# Designing a minibinder against the Chordopoxvirus fusion protein

Target sequence: MSLTIVLEEFPTELRLPLVRLVDELKAEFRVQRTDFEDLKAIVRDLAKSQQELAEAQKRTEHQVRELAEAQKRTEHRIEELAQAQKRTENEIILFRRTLTA

Starting binder: SLEETLASLERIAKRTLKKINKLEEKMEKAGGGGSEEDREKLMNLMLLYIAAQYYVQKYRNKIFVRNILQ

Modelled complex:
């Protein structure tokens, strides 16, 4: 198969790295004496594991986003409490002033 | 952008896997596992698929880390 046709489909900056990686993989499989059926199994397992990893990453991103939103709600509640404390302190100060008058 | 690069890599990986499946089906129908030319073509497609998926994973990880750190 002509690598030239396949390379045109790839992002330009990745074309040479991909050719090098393919050559490296080919050499690695020859050193390890990986047969054709082992390669087929790797392709099937890779397709499945990549999908599972992508789904797990999406779930983690969702969970992190939900935690960040809960944290913001907590910060808002803390600010409301701080404002309520200031109002109560003012009422106490005013009350004390009426006692000394 | 990282998203555009990832989308391109995912599309290429998907098309490569389709070519692998189609060629495997052709070789099975031919009996005896197909020609030596078909076997070499299939091997090259499988190696290309593995390489493409390596970069898919690399770019997905970059986006994932970026999104977690926001």

All structures and effects on binding described here come from computational predictions of the complex, not from measurements.

## Step 1: glutamine 57 to methionine, phenylalanine 64 to alanine

These substitutions in the binder's second helix are expected to reduce affinity, so the starting design remains the template, the best design so far. Alanine gives up the ring's packing against target Gln57, Thr60 and Glu61, a plausible cause. Binder Met57 leaves target Leu53 and only grazes Gln50.

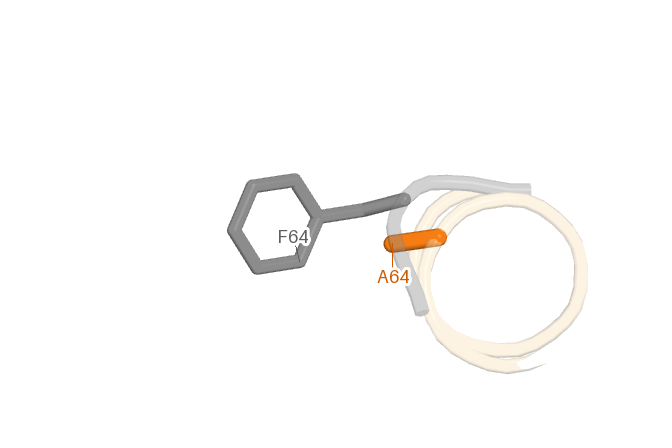
Phenylalanine 64 to alanine, with the old binder overlaid on the new pose (old side chain gray, new orange; target residues, blue in close-ups, are too distant to appear). In every panel, a dashed line is a polar contact in that particular model; the text counts only contacts that most of the models share.

## Step 2: threonine 16 to isoleucine, leucine 17 to tyrosine

This first-helix pair is predicted to be beneficial and becomes the template. Thr16 had no stable contact, whereas isoleucine reaches target Val6 and Phe10. Tyrosine rests against target Val43 and Ala47, which leucine only brushed. Both probably help by covering nonpolar surface.

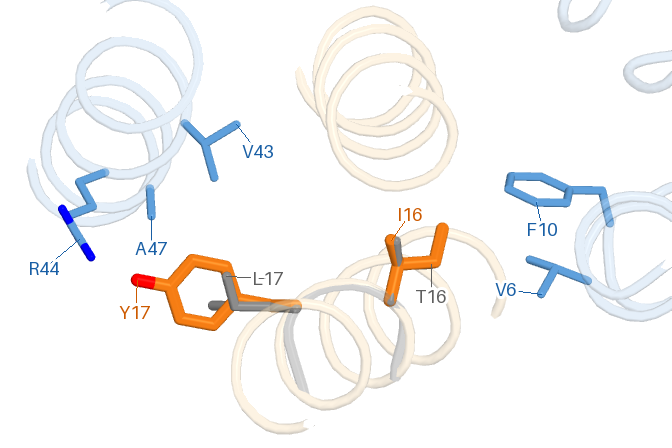
Threonine 16 to isoleucine and leucine 17 to tyrosine, with target Val6, Phe10, Val43, Arg44 and Ala47.

## Step 3: alanine 51 to methionine, isoleucine 68 to methionine

A large loss of affinity is expected, and both are discarded. Near the binder's end, Met68 keeps isoleucine's contacts with target Glu61 and Val64. In mid-helix, Met51 adds target Leu18 to alanine's Leu21, but binder Ile50 and Tyr54 lose contacts, suggesting crowding.

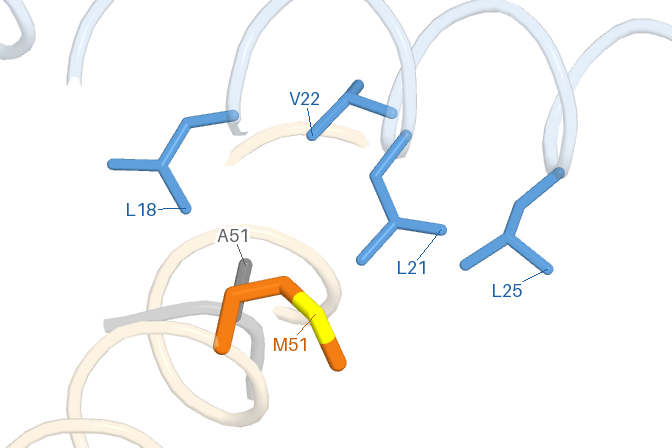
Alanine 51 to methionine, with target Leu18, Leu21, Val22 and Leu25.

## Step 4: alanine 52 to glycine, isoleucine 68 to lysine

The predicted effect is neutral, leaving the template unchanged. Glycine loosens the contact with target Phe10, and lysine lets go of target Glu61 and Val64. Neither original contact appears essential.

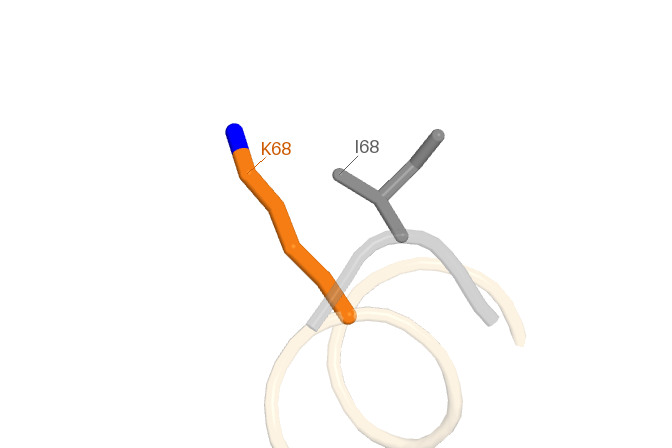
Isoleucine 68 to lysine, with the old binder overlaid on the new pose and no target residue near enough to draw.

## Step 5: asparagine 44 to glutamate, alanine 51 to valine

These second-helix substitutions are predicted to be deleterious and are dropped. Glutamate turns a hydrogen bond with target Lys26 into a salt bridge, and valine adds target Leu18 and Val22. Yet binder Ile50 again loses target Leu25, so bulk at 51 may disturb neighboring packing.

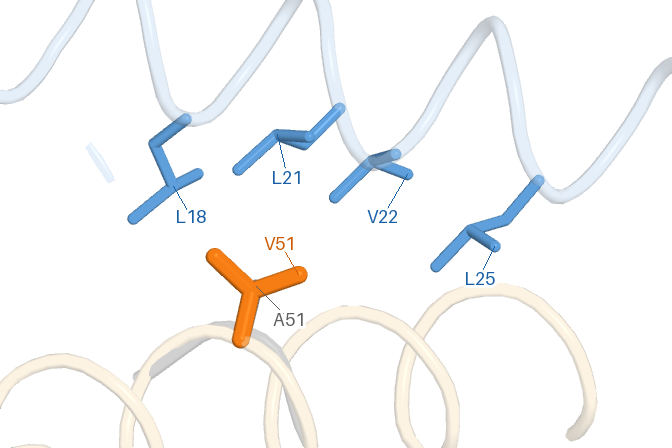
Alanine 51 to valine, with target Leu18, Leu21, Val22 and Leu25.

## Step 6: arginine 39 to lysine, glutamine 57 to phenylalanine

Affinity is expected to stay about level, and the template stands. Early in the second helix, lysine sits against target Phe36 more firmly than arginine did. Phe57 exchanges a hydrogen bond to target Gln50 for packing on Leu53, perhaps an even trade.

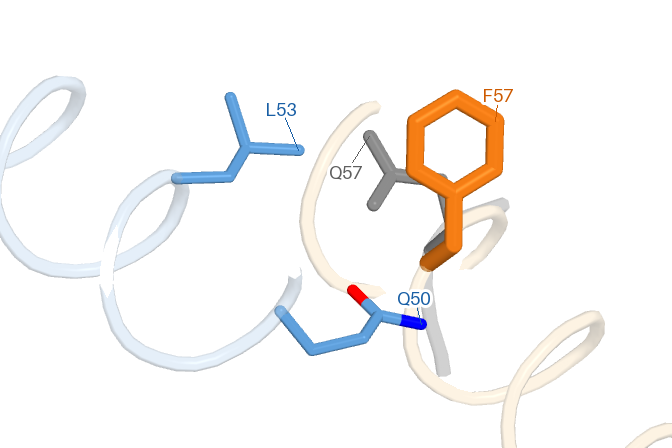
Glutamine 57 to phenylalanine, with target Gln50 and Leu53.

## Step 7: glutamine 53 to asparagine, asparagine 61 to threonine

Shortening these second-helix side chains is expected to reduce affinity, so neither is kept. Asn53 still meets target Leu46 and Gln50, but the backbone hydrogen bond with Gln50 disappears. Thr61 loses the hydrogen bond to target Gln57. These polar groups may need their original reach.

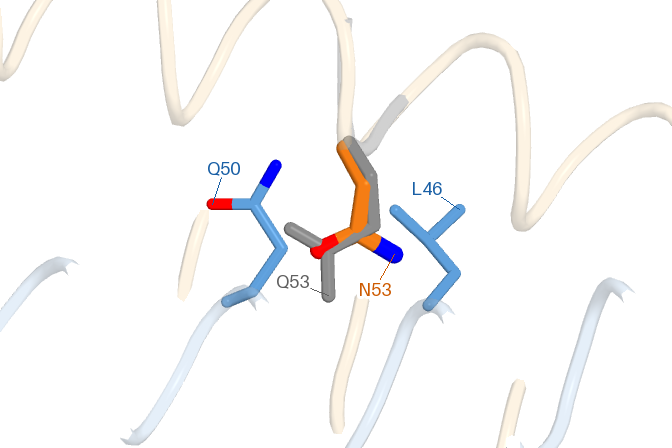
Glutamine 53 to asparagine, with target Leu46 and Gln50.

## Step 8: arginine 39 to glycine, alanine 51 to isoleucine

The pair is predicted to be strongly deleterious and is rejected. Glycine, like arginine, hardly meets target Phe36, though it may destabilize the helix. Ile51 spreads across target Leu18, Leu21, Val22 and Leu25, while binder Ile50 loses Leu25 again. Extra contacts need not mean a better fit.

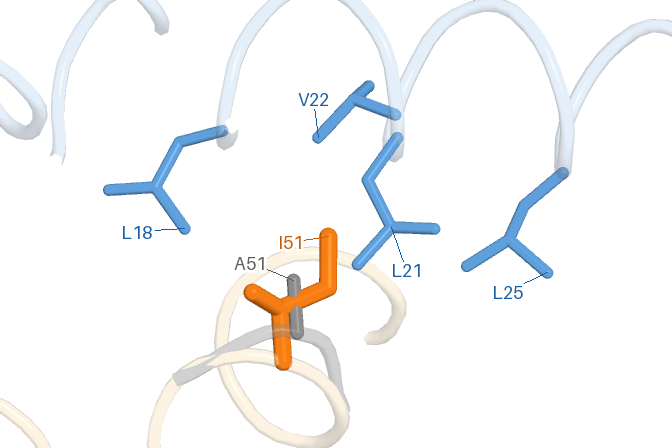
Alanine 51 to isoleucine, with target Leu18, Leu21, Val22 and Leu25.

## Step 9: isoleucine 16 to valine, tyrosine 55 to methionine

Lower affinity is expected, so the template is retained. The shorter valine falls away from target Val6 and Phe10. In the second helix, Met55 keeps target Leu18 but swaps Leu14 for Pro17. Binder Leu9 and Ala52 also leave Phe10, suggesting that this hydrophobic patch is now poorly covered.

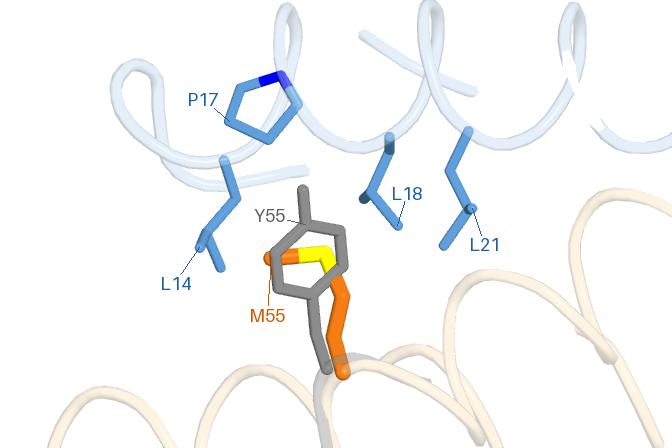
Tyrosine 55 to methionine, with target Leu14, Pro17, Leu18 and Leu21.

## Step 10: leucine 45 to tryptophan, glutamine 57 to serine

These second-helix substitutions are predicted to be neutral and are not adopted. Leu45 had no lasting contact, while tryptophan covers target Met1, Ser2, Leu3 and Val6. Serine loses the hydrogen bond to target Gln50. The effects may cancel, or both may be small.

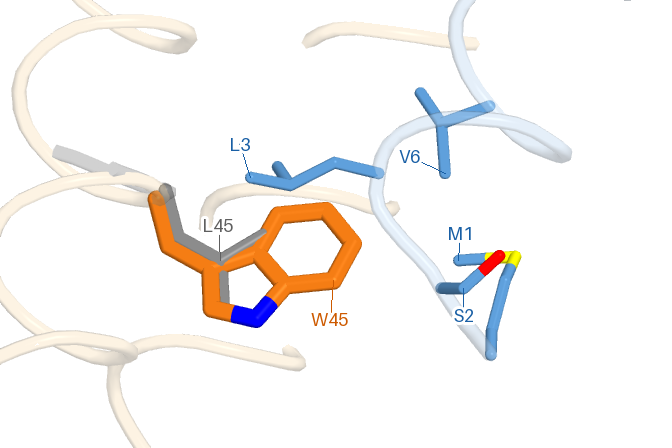
Leucine 45 to tryptophan, with target Met1, Ser2, Leu3 and Val6.

## Step 11: glutamine 57 to methionine, tyrosine 59 to glutamine

Little change in affinity is expected, and the template stays. Met57 moves from target Gln50 to Leu53, and Gln59 gives up tyrosine's faint touch on target Leu14. Methionine's apparent tolerance here points toward losing binder Phe64 as the cost in step 1.

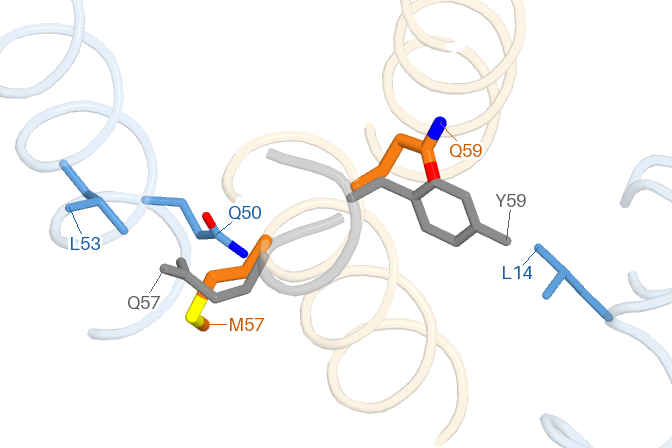
Glutamine 57 to methionine and tyrosine 59 to glutamine, with target Leu14, Gln50 and Leu53.

## Step 12: leucine 42 to isoleucine, asparagine 44 to glutamine

Together these are expected to enhance affinity, giving a new template. Ile42 meets target Phe36 as leucine did, while Gln44 loses the hydrogen bond to target Lys26 and mostly leaves Leu3. These contacts do not explain the gain. It may be indirect, since binder Met43 now reaches target Phe36 and Leu39, and binder Glu24 reaches target Lys40.

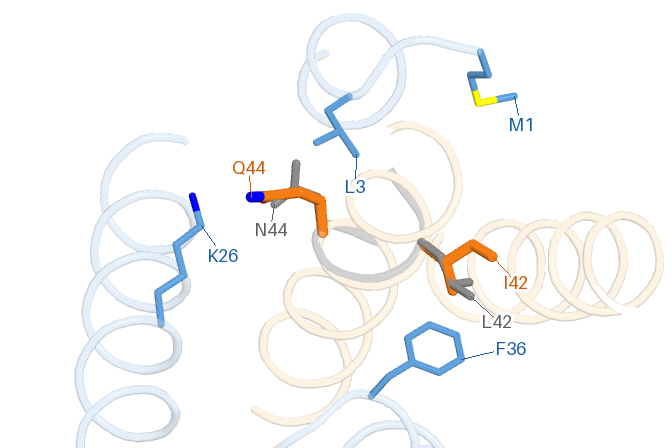
Leucine 42 to isoleucine and asparagine 44 to glutamine, with target Met1, Leu3, Lys26 and Phe36.

## Step 13: methionine 27 to leucine, isoleucine 50 to lysine

The prediction is neutral, and neither is carried forward. In the first helix, Leu27 skims target Phe36, where methionine had no stable contact. Lys50 loses target Ile42 and Val43 but keeps Leu25, Phe29 and Leu46. Its long carbon chain may partly substitute for isoleucine.

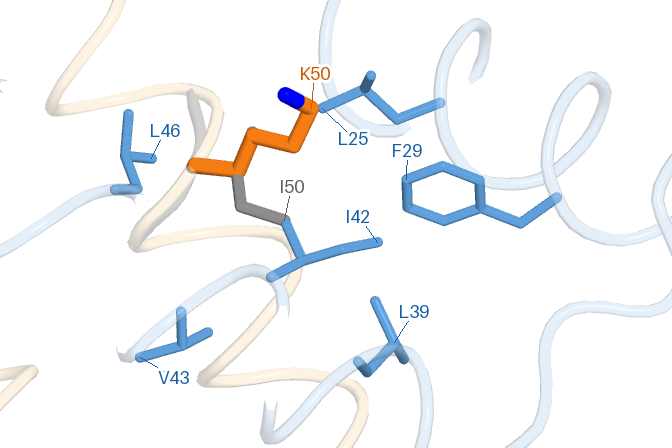
Isoleucine 50 to lysine, with target Leu25, Phe29, Leu39, Ile42, Val43 and Leu46.

## Step 14: glutamate 24 to aspartate, tyrosine 54 to tryptophan

No appreciable affinity change is expected, so the template holds. The first-helix acid shifts its salt bridge from target Arg44 to Lys40. Tryptophan lies against target Leu21 just as tyrosine did. Each preserves the chemistry it replaces.

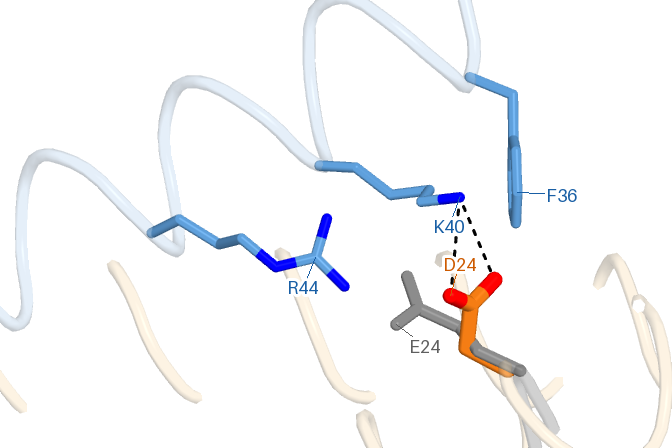
Glutamate 24 to aspartate, with target Phe36, Lys40 and Arg44.

## Step 15: tyrosine 17 to lysine, methionine 46 to lysine

This pair is predicted to be severely deleterious and is discarded. No reliable complex is modelled, so the new contacts are unknown. Tyr17 covered target Val43 and Ala47 and hydrogen-bonded to Arg44; second-helix Met46 lay against target Phe36, Leu39, Lys40 and Val43. Positive charges probably suit neither the nonpolar surface nor its basic border.

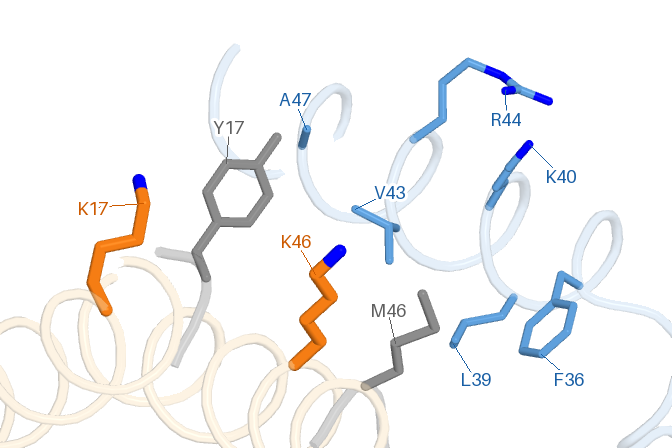
Tyrosine 17 to lysine and methionine 46 to lysine, with target Phe36, Leu39, Lys40, Val43, Arg44 and Ala47.

## Step 16: leucine 47 to valine, tyrosine 55 to phenylalanine

These second-helix substitutions are expected to enhance affinity and enter the template. Valine keeps target Leu25 and Phe29 while releasing Lys26. Phe55 adds target Phe10 and Pro17 to tyrosine's Leu14 and Leu18. Without the hydroxyl, the ring may settle better into this hydrophobic patch, though valine could also contribute.

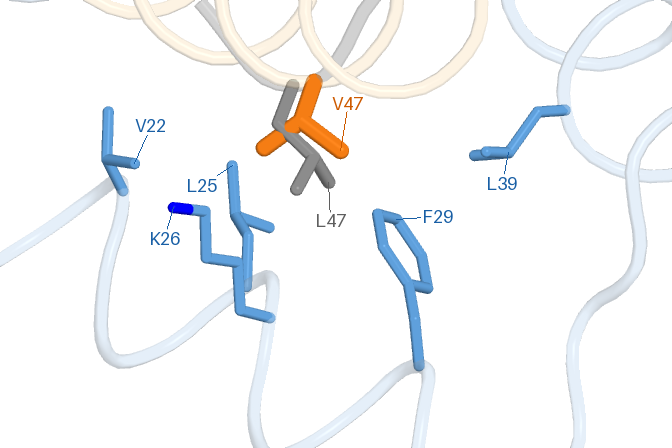
Leucine 47 to valine, with target Val22, Leu25, Lys26, Phe29 and Leu39.

## Step 17: isoleucine 50 to alanine, phenylalanine 55 to leucine

The smaller side chains are predicted to be deleterious and are not kept. Ala50 loses target Phe29, Ile42 and Val43 and scarcely reaches Leu25 and Leu46. Leu55 retains only target Leu18. Both probably leave hydrophobic space unfilled.

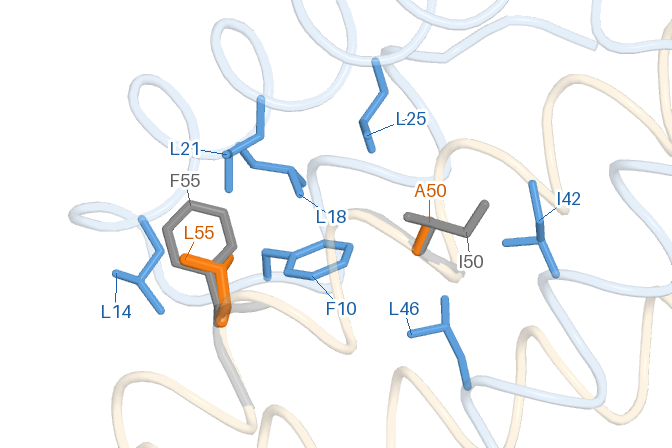
Isoleucine 50 to alanine and phenylalanine 55 to leucine, with target Phe10, Leu14, Leu18, Leu21, Leu25, Ile42 and Leu46.

## Step 18: alanine 51 to glutamine, arginine 60 to leucine

Affinity is expected to fall sharply, and the template remains. Leu60 keeps target Ala54 but cannot make arginine's hydrogen bond to Gln50. Gln51 puts a polar group against target Leu21 and Leu25, and binder Ile50 once more loses Leu25, consistent with crowding.

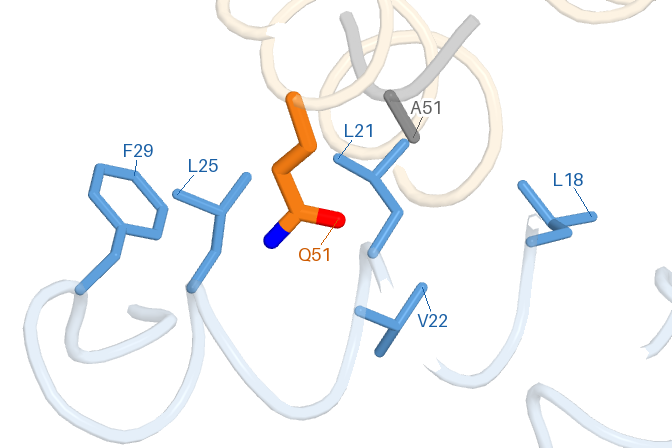
Alanine 51 to glutamine, with target Leu18, Leu21, Val22, Leu25 and Phe29.

## What the target wants from a binder

The best design combines steps 2, 12 and 16, and its confidently modelled interface is predicted to be far better than the starting one.

Final binder: SLEETLASLERIAKRIYKKINKLEEKMEKAGGGGSEEDREKIMQLMVLYIAAQYFVQKYRNKIFVRNILQ

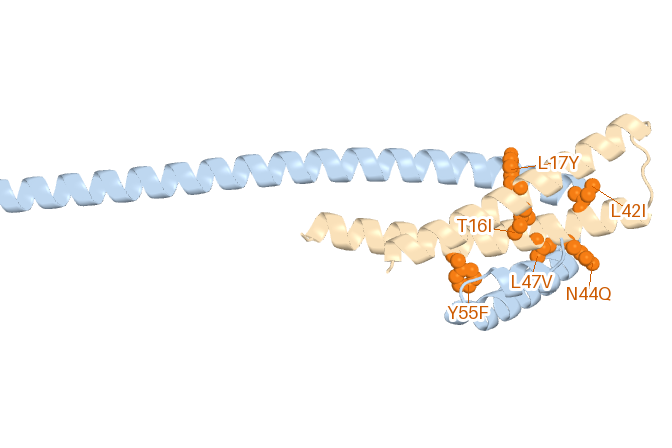
The final complex, with the target pale blue, the binder pale orange and substituted side chains as orange spheres.

Because substitutions came in pairs, individual roles are inferred. The predictions favor well-fitted hydrophobic side chains: binder Ile16 at target Val6, Phe55 among target Phe10, Leu14, Pro17 and Leu18, and Tyr17 and Met46 around target Val43. They also favor Val47 and a sizeable side chain at 50 against target Leu25 and Phe29, and Ile42 paired with Gln44.

Farther along, they favor keeping binder Gln53, Arg60 and Asn61 for hydrogen bonds with target Gln50 and Gln57, and the Phe64 ring beside target Thr60. Binder positions 57 and 68 appear tolerant.

The predictions disfavor lysines at 17 and 46 together, and trimming the hydrophobic contacts at 16, 50 and 55. Above all, they favor leaving binder Ala51 small against target Leu21: every larger residue tried there accompanies a predicted loss of affinity.